# A nanobody interface with a DUF5666 domain-containing protein

The starting design is a nanobody (VHH) modelled against a largely hydrophobic surface of a DUF5666 domain-containing protein.

Target sequence: MSLPNLDRLVATKGTKLVNDTTEVTATIAGIFVLEDTVFTSIKVSGTDAKSTYITTPATAIKAGALITGQGVLFSGVKLTSGSVNLILG

Starting design: EVQLVESGGRLVRTGGSLRLSCAASGFTSFGIAMGWFRQAPGKEREVVAAIDYLRGRTWHADSVKGRFTISRDNAKNTVYLQMNSLKPEDTAVYYCAAFAYRLETWGLKEYWGQGTQVTVSS

In silico complex, binder last:
């Protein structure tokens, strides 16, 4: 199968596994939750905006969730616990 | 069980219009992108148009730009392909595809419909 523009549409810049508490600074199109995860921060333009995208920030987000900015790209992510796959933007 | 169902393919005259629909079911979460592909007899399948839900943008192949428009409804699990100014070279089986991250694959998975035949006559 030929998919000449799939890379530009879906995961064209790759993905990054985050399974520790080190902050990742990157352009992030989405966050796919791999195991129940608690976030320290989800940044937009360098400023934490976690409460905009997570209704109950102290509660773990269940595995299988996809967190998006609905067209707004994130600039950084830091975990308290858990594991995610960042879809780079 | 994930299913994609295309509809709307039929015979139309050159210069005519047609709207294809693709409904996705069986997802526990929505896809991150959906698109339309086509395959003419004796040719490889090619991408026609796609919607990138993560980045909020659409893409159309140069061969259809200005004539075809991909769109979705607010339910996020149905996409359309509005096809205007149809030409005989648009004759193909049109396939819907969806792309979603799935926990069981720990990554991206592709889902394909069965295809719907579009035939453009002179």

All structures and outcomes here are computed predictions, plausible but not experimentally verified. Numbering is sequential along each chain, without an antibody scheme, and all substitutions are in the binder.

Around the target's N-terminal helix, binder Phe37 and Trp112 cover target Leu3, Ala50 meets target Leu9, and Ile32, Phe99 and Leu108 gather at target Val10. On the target's strands and adjoining loops, binder Leu54 and Tyr101 share target Ile87, while Leu103 and Trp106 share target Leu34. Binder Arg55 adds a hydrogen bond to the target's backbone.

Each candidate is compared with its parent, the best design up to that point.

## CDR2 and its CDR3 partners

Problem: What does A50W/D52V do in CDR2?

Solution: Predicted affinity is much lower, and the binder cannot be placed reliably. In the parent, Ala50 rests against target Leu9, which Asp52 grazes. Tryptophan may crowd the helix, but its effect cannot be separated from the loss of aspartate.

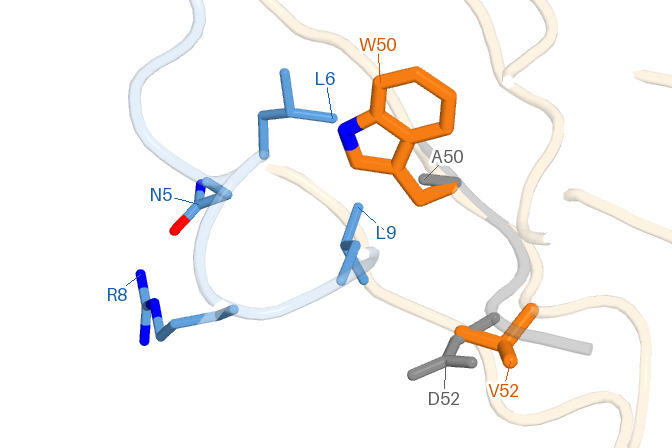
A50W/D52V overlaid on the parent's pose near target Asn5, Leu6, Arg8 and Leu9, with old side chains gray, new ones orange and target residues blue. In every panel, a dashed line is a polar contact in that particular model; the text goes by what most predictions agree on, which may be fewer bonds.

Problem: How does R55L fare in the same loop?

Solution: It gives far lower predicted affinity, with no dependable pose. Arg55 touches target Ala29 and hydrogen-bonds to the backbone of target Leu88. A leucine side chain cannot make that bond, which may account for the loss.

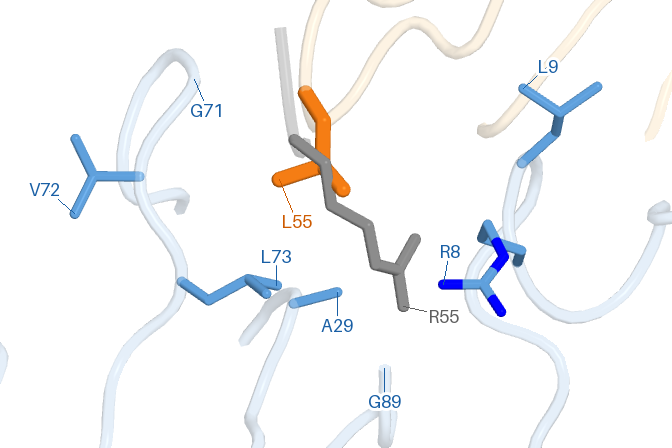
R55L with target Arg8, Leu9, Ala29 and Leu73.

Problem: What follows from G56L, one position along?

Solution: Predicted affinity is higher, and this candidate becomes the parent. Gly56 has no lasting contact, whereas leucine reaches the target loop at Gln70 and Gly71. Binder Glu110 also gains target Leu3. The added packing apparently outweighs Leu54 losing target Thr68 and Arg55 losing target Ala29.

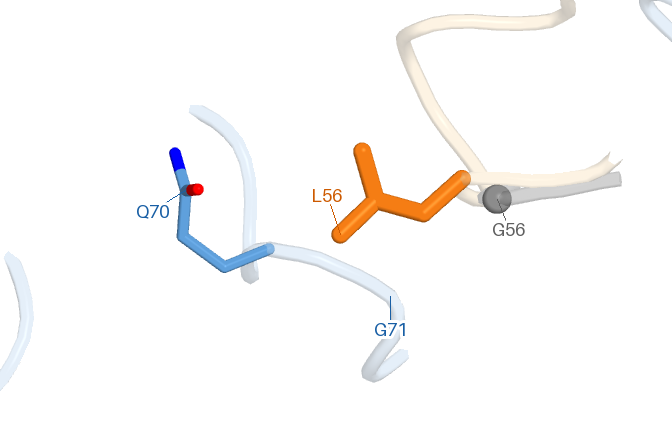
G56L with target Gln70 and Gly71.

Problem: What is the effect of R102V in CDR3?

Solution: Predicted affinity is essentially unchanged, so the parent stays. Both side chains only brush target Phe32, suggesting that the charge contributes little. The backbone of binder Trp106 gains a hydrogen bond to target Asn85, without evident benefit.

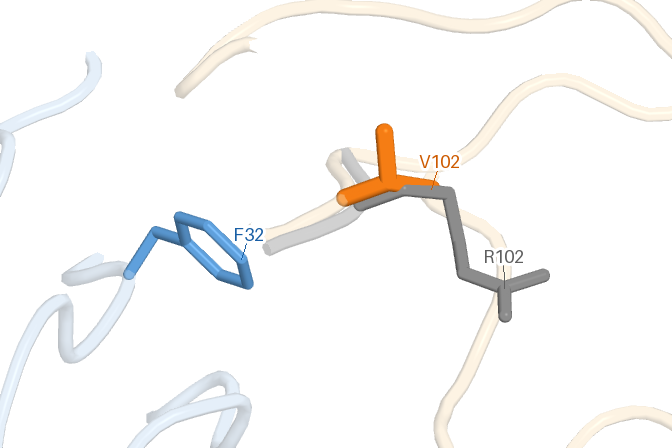
R102V beside target Phe32.

Problem: How does CDR2 respond to D52L?

Solution: Predicted affinity falls sharply, and no reliable pose emerges. Asp52 only skims target Leu9 and Val10, so direct contacts do not explain this. Its carboxylate might help shape the loop.

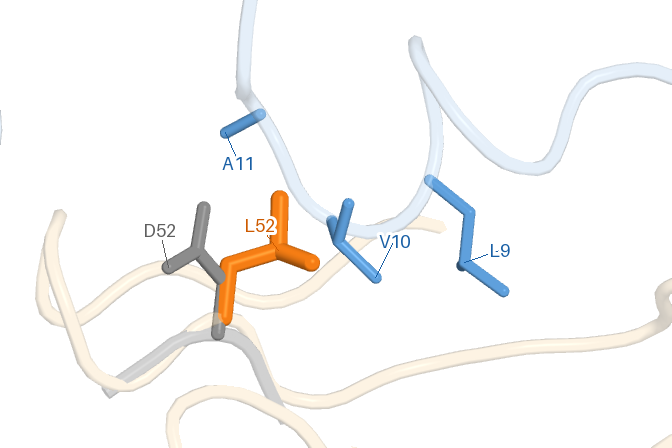
D52L with target Leu9, Val10 and Ala11.

Problem: What happens with R55G?

Solution: The result is much lower predicted affinity and an uncertain placement. In this parent, Arg55 lies against target Ala11 and hydrogen-bonds to the backbone of target Val10 and Ala11. Glycine removes the side chain altogether and may also loosen CDR2.

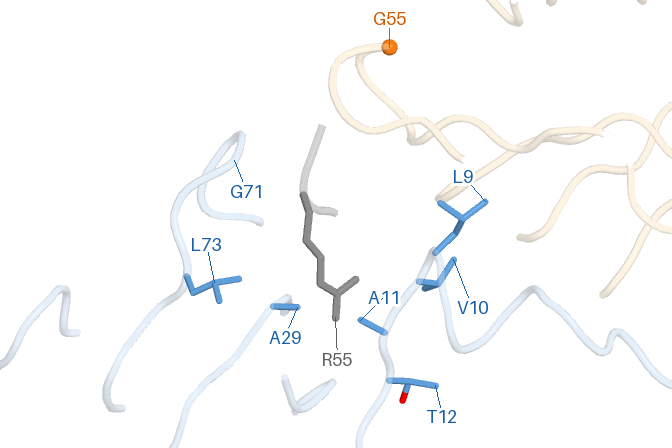
R55G overlaid on the parent's pose near target Val10, Ala11 and Leu73.

Problem: Where does the CDR2 pair L54W/W59L lead?

Solution: To far lower predicted affinity, without a convincing pose. Leu54 sits against target Ala29 and Ile87, and Trp59 against target Leu9. Crowding at the first site or reduced coverage at the second could be responsible.

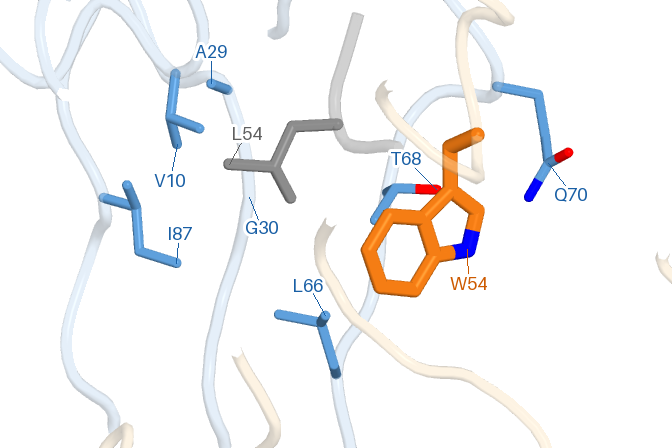
L54W overlaid on the parent's pose near target Ala29, Thr68 and Ile87.

Problem: What about D52F/F99H, spanning CDR2 and CDR3?

Solution: Predicted affinity is much lower, and the pose is unresolved. Asp52 makes only glancing contacts, while Phe99 leans on target Leu6. The more polar histidine may suit that leucine poorly, though losing Asp52 could be enough by itself.

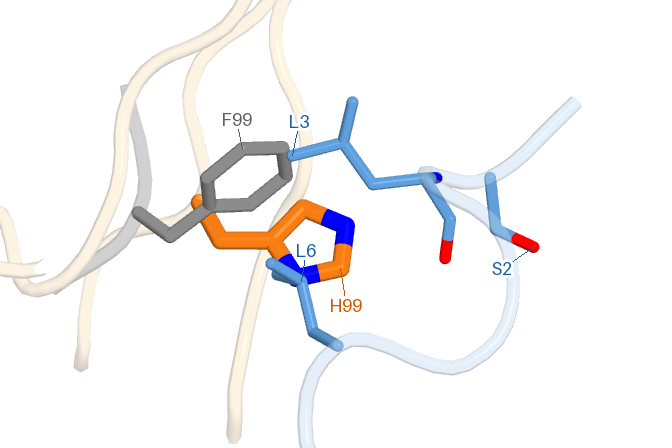
F99H with target Ser2, Leu3 and Leu6.

Problem: How does R55I compare with the parent?

Solution: Its predicted affinity is lower. Isoleucine finds target Leu73 but gives up the hydrogen bonds to the backbone of target Val10 and Ala11. Hydrophobic packing seems to replace them only in part.

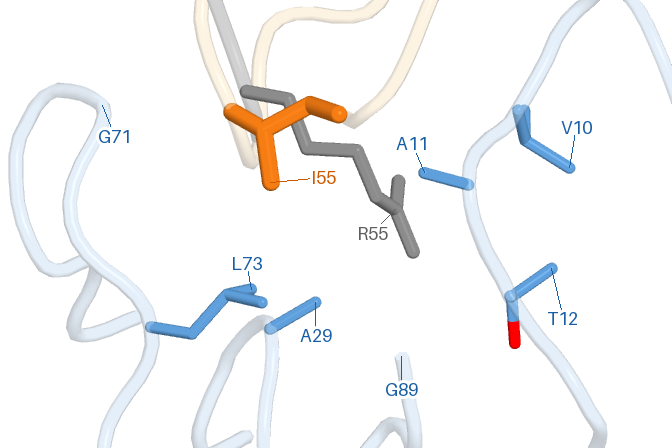
R55I with target Val10, Ala11 and Leu73.

## Target Phe32 and the N-terminal helix

Problem: What does F30S/R102V do across CDR1 and CDR3?

Solution: It raises predicted affinity, and both substitutions are carried forward. Phe30 has no stable contact, but the smaller serine settles against target Phe32, which position 102 still only grazes. Since R102V alone is neutral, F30S probably supplies the gain, although it may depend on the valine.

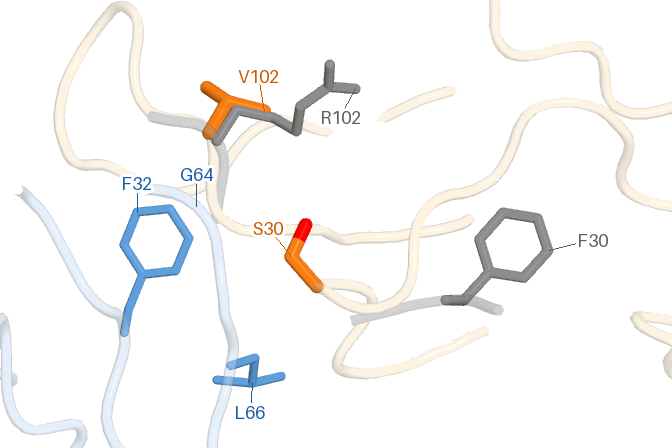
F30S/R102V near target Phe32, Gly64 and Leu66, with the old binder overlaid on the new pose.

Problem: What comes of L108P in CDR3?

Solution: Predicted affinity is much higher, making this the new parent. Leu108 contacts target Leu6, while proline contacts both Leu3 and Leu6. The pose shifts, bringing binder Ile32 onto target Leu6 and binder Phe37 onto target Asn5 and Leu9. Proline's ring restricts the backbone and may hold CDR3 in a shape that seats the helix better.

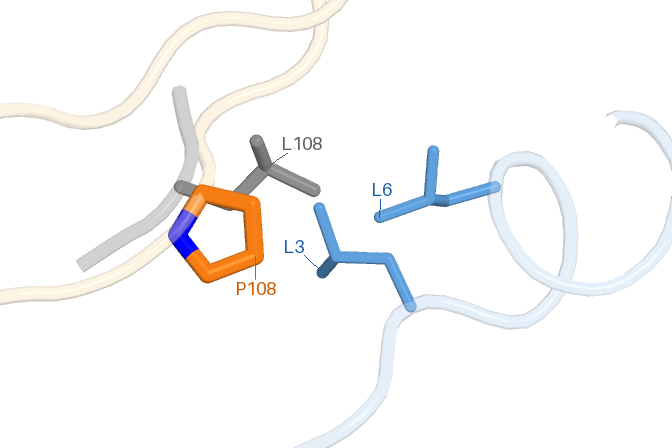
L108P with target Leu3 and Leu6.

## The target's strands and the interface rim

Problem: How does L56Q/Y101L affect the design?

Solution: Predicted affinity drops steeply, with no trustworthy pose. Leu56 covers target Gln70 and Gly71, and Tyr101 in CDR3 bridges target Phe32 and Ile87. Added polarity at the first site and a missing aromatic ring at the second are both plausible causes.

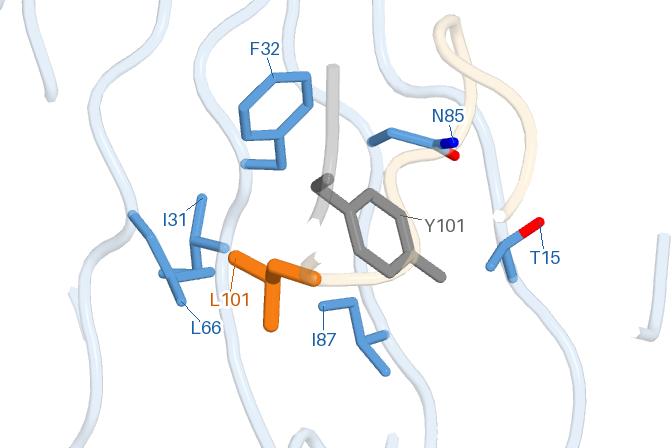
Y101L overlaid on the parent's pose near target Phe32, Asn85 and Ile87.

Problem: What changes with V102M?

Solution: This candidate has much lower predicted affinity. Like valine, methionine hardly meets target Phe32. Elsewhere, binder Ala33 gains target Val10, but Val47 loses target Arg8 and Trp106 loses target Leu17 and Leu34, suggesting an indirect cost.

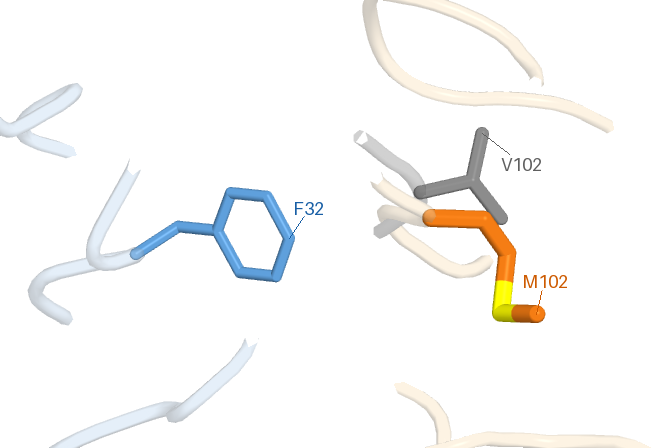
V102M beside target Phe32.

Problem: What does M34F do in CDR1?

Solution: It lowers predicted affinity. Met34 brushes target Leu9, whereas phenylalanine keeps no steady contact. Binder Ile32 moves from target Leu6 to Val10, and Phe37 and Phe99 lose target Asn5, although Arg55 gains a hydrogen bond to target Val10's backbone. This position usually faces into the nanobody core, so the ring may displace its neighbours.

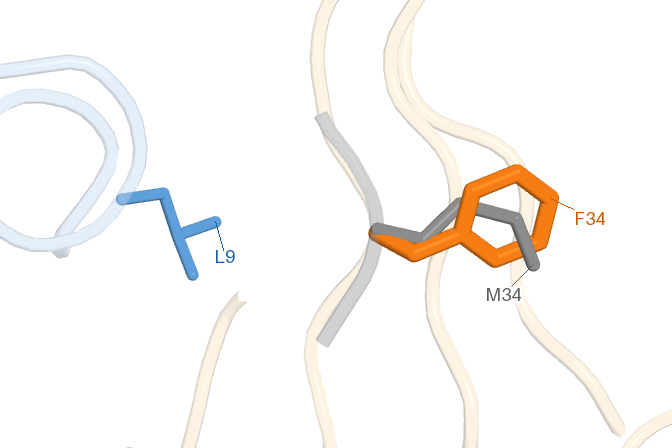
M34F near target Leu9.

Problem: How does V102L fare?

Solution: Far lower predicted affinity results. The faint contact with target Phe32 persists, and binder Glu110 gains target Leu3. As with methionine, binder Val47 loses target Arg8, but the contacts do not clearly explain so large a drop.

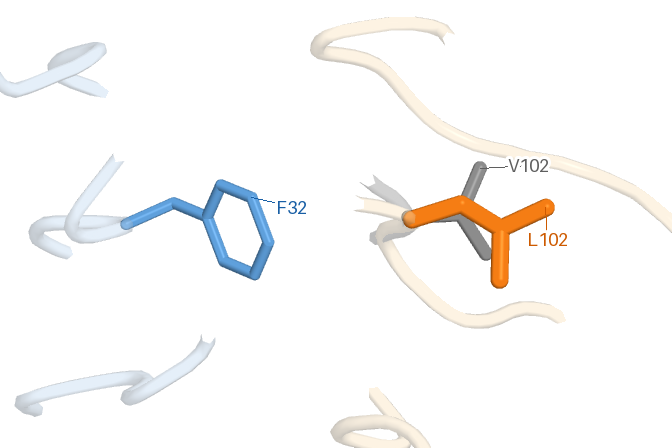
V102L beside target Phe32.

## The hydrophobic face of CDR3

Problem: What is the outcome of G31K/L103V?

Solution: Predicted affinity is much lower, and the binder has no well-defined position. Leu103 nestles among target Phe32, Leu34, Ala63 and Gly64, while Gly31 in CDR1 just reaches target Leu66. Valine may be too short, or lysine may bring unwelcome bulk and charge; neither is tested alone.

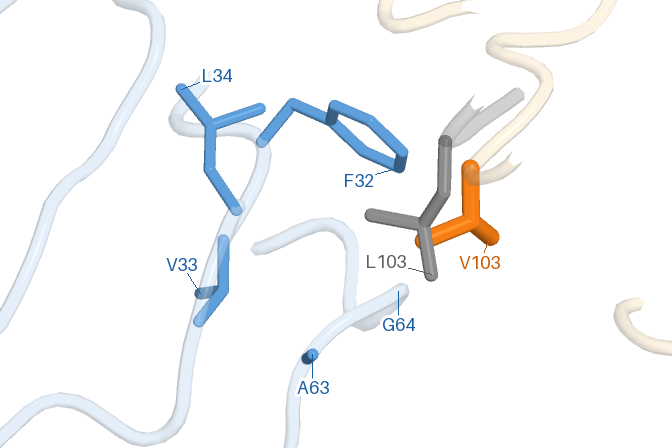
L103V overlaid on the parent's pose near target Phe32, Leu34, Ala63 and Gly64.

Problem: What follows from W106L?

Solution: Predicted affinity goes down. Leucine keeps the contact with target Leu34 and the hydrogen bond from its own backbone to target Asn85, but misses target Leu17. Tryptophan's broad ring appears better able to span both target leucines.

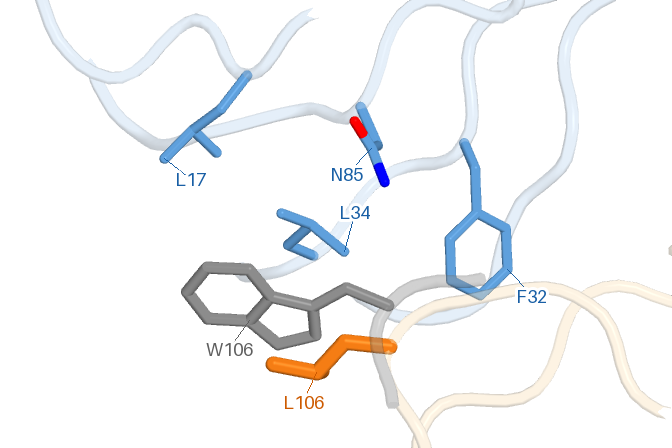
W106L with target Leu17, Phe32, Leu34 and Asn85.

Problem: How does the interface respond to P108D?

Solution: With much lower predicted affinity. Aspartate retains target Leu6, but both it and binder Phe99 lack the parent's contacts with target Leu3. A charge beside leucines and the loss of proline's rigidity may both contribute.

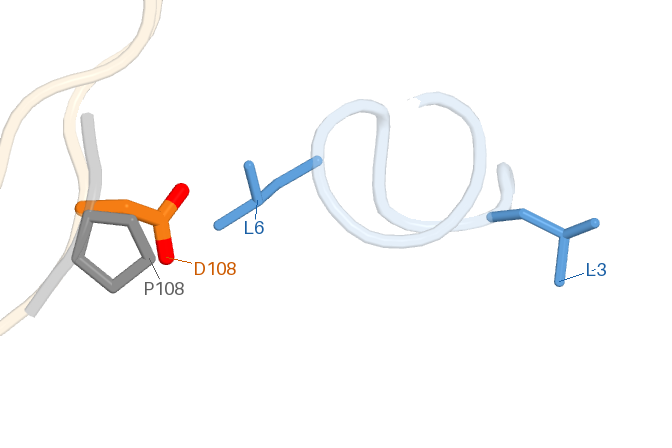
P108D with target Leu3 and Leu6.

## The whole interface

The best design carries F30S/G56L/R102V/L108P, with a confidently modelled interface and much higher predicted affinity than the start.

Final design: EVQLVESGGRLVRTGGSLRLSCAASGFTSSGIAMGWFRQAPGKEREVVAAIDYLRLRTWHADSVKGRFTISRDNAKNTVYLQMNSLKPEDTAVYYCAAFAYVLETWGPKEYWGQGTQVTVSS

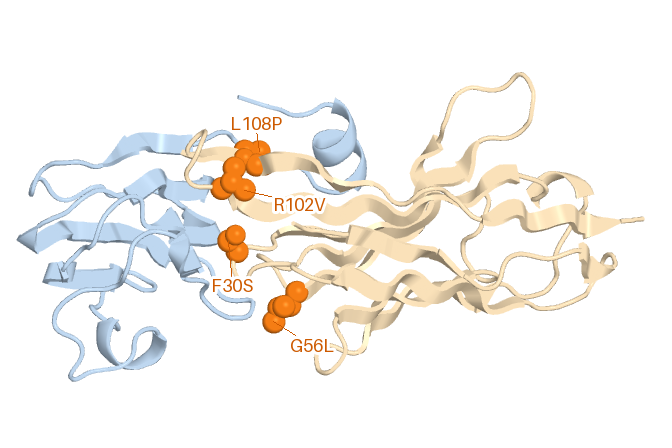
The final complex, with the target pale blue, the binder pale orange and the F30S/G56L/R102V/L108P side chains as orange spheres.

The predictions favor hydrophobic coverage of two target regions. Around the N-terminal helix, binder Phe37, Val47, Ala50, Phe99 and especially Pro108 supply the packing. Along the strands and adjoining loops, the favored binder residues are aromatic Tyr101 and Trp106, leucines at 54, 56 and 103, and a small serine at 30. Support for positions 30, 50, 54, 99, 101 and 103 comes from contacts and paired substitutions, and for 37 and 47 from contacts alone.

The predictions also favor keeping binder Asp52 and Arg55 over hydrophobic replacements, and they disfavor glycine at 55, phenylalanine at 34, methionine or leucine at 102, leucine at 106 and aspartate at 108.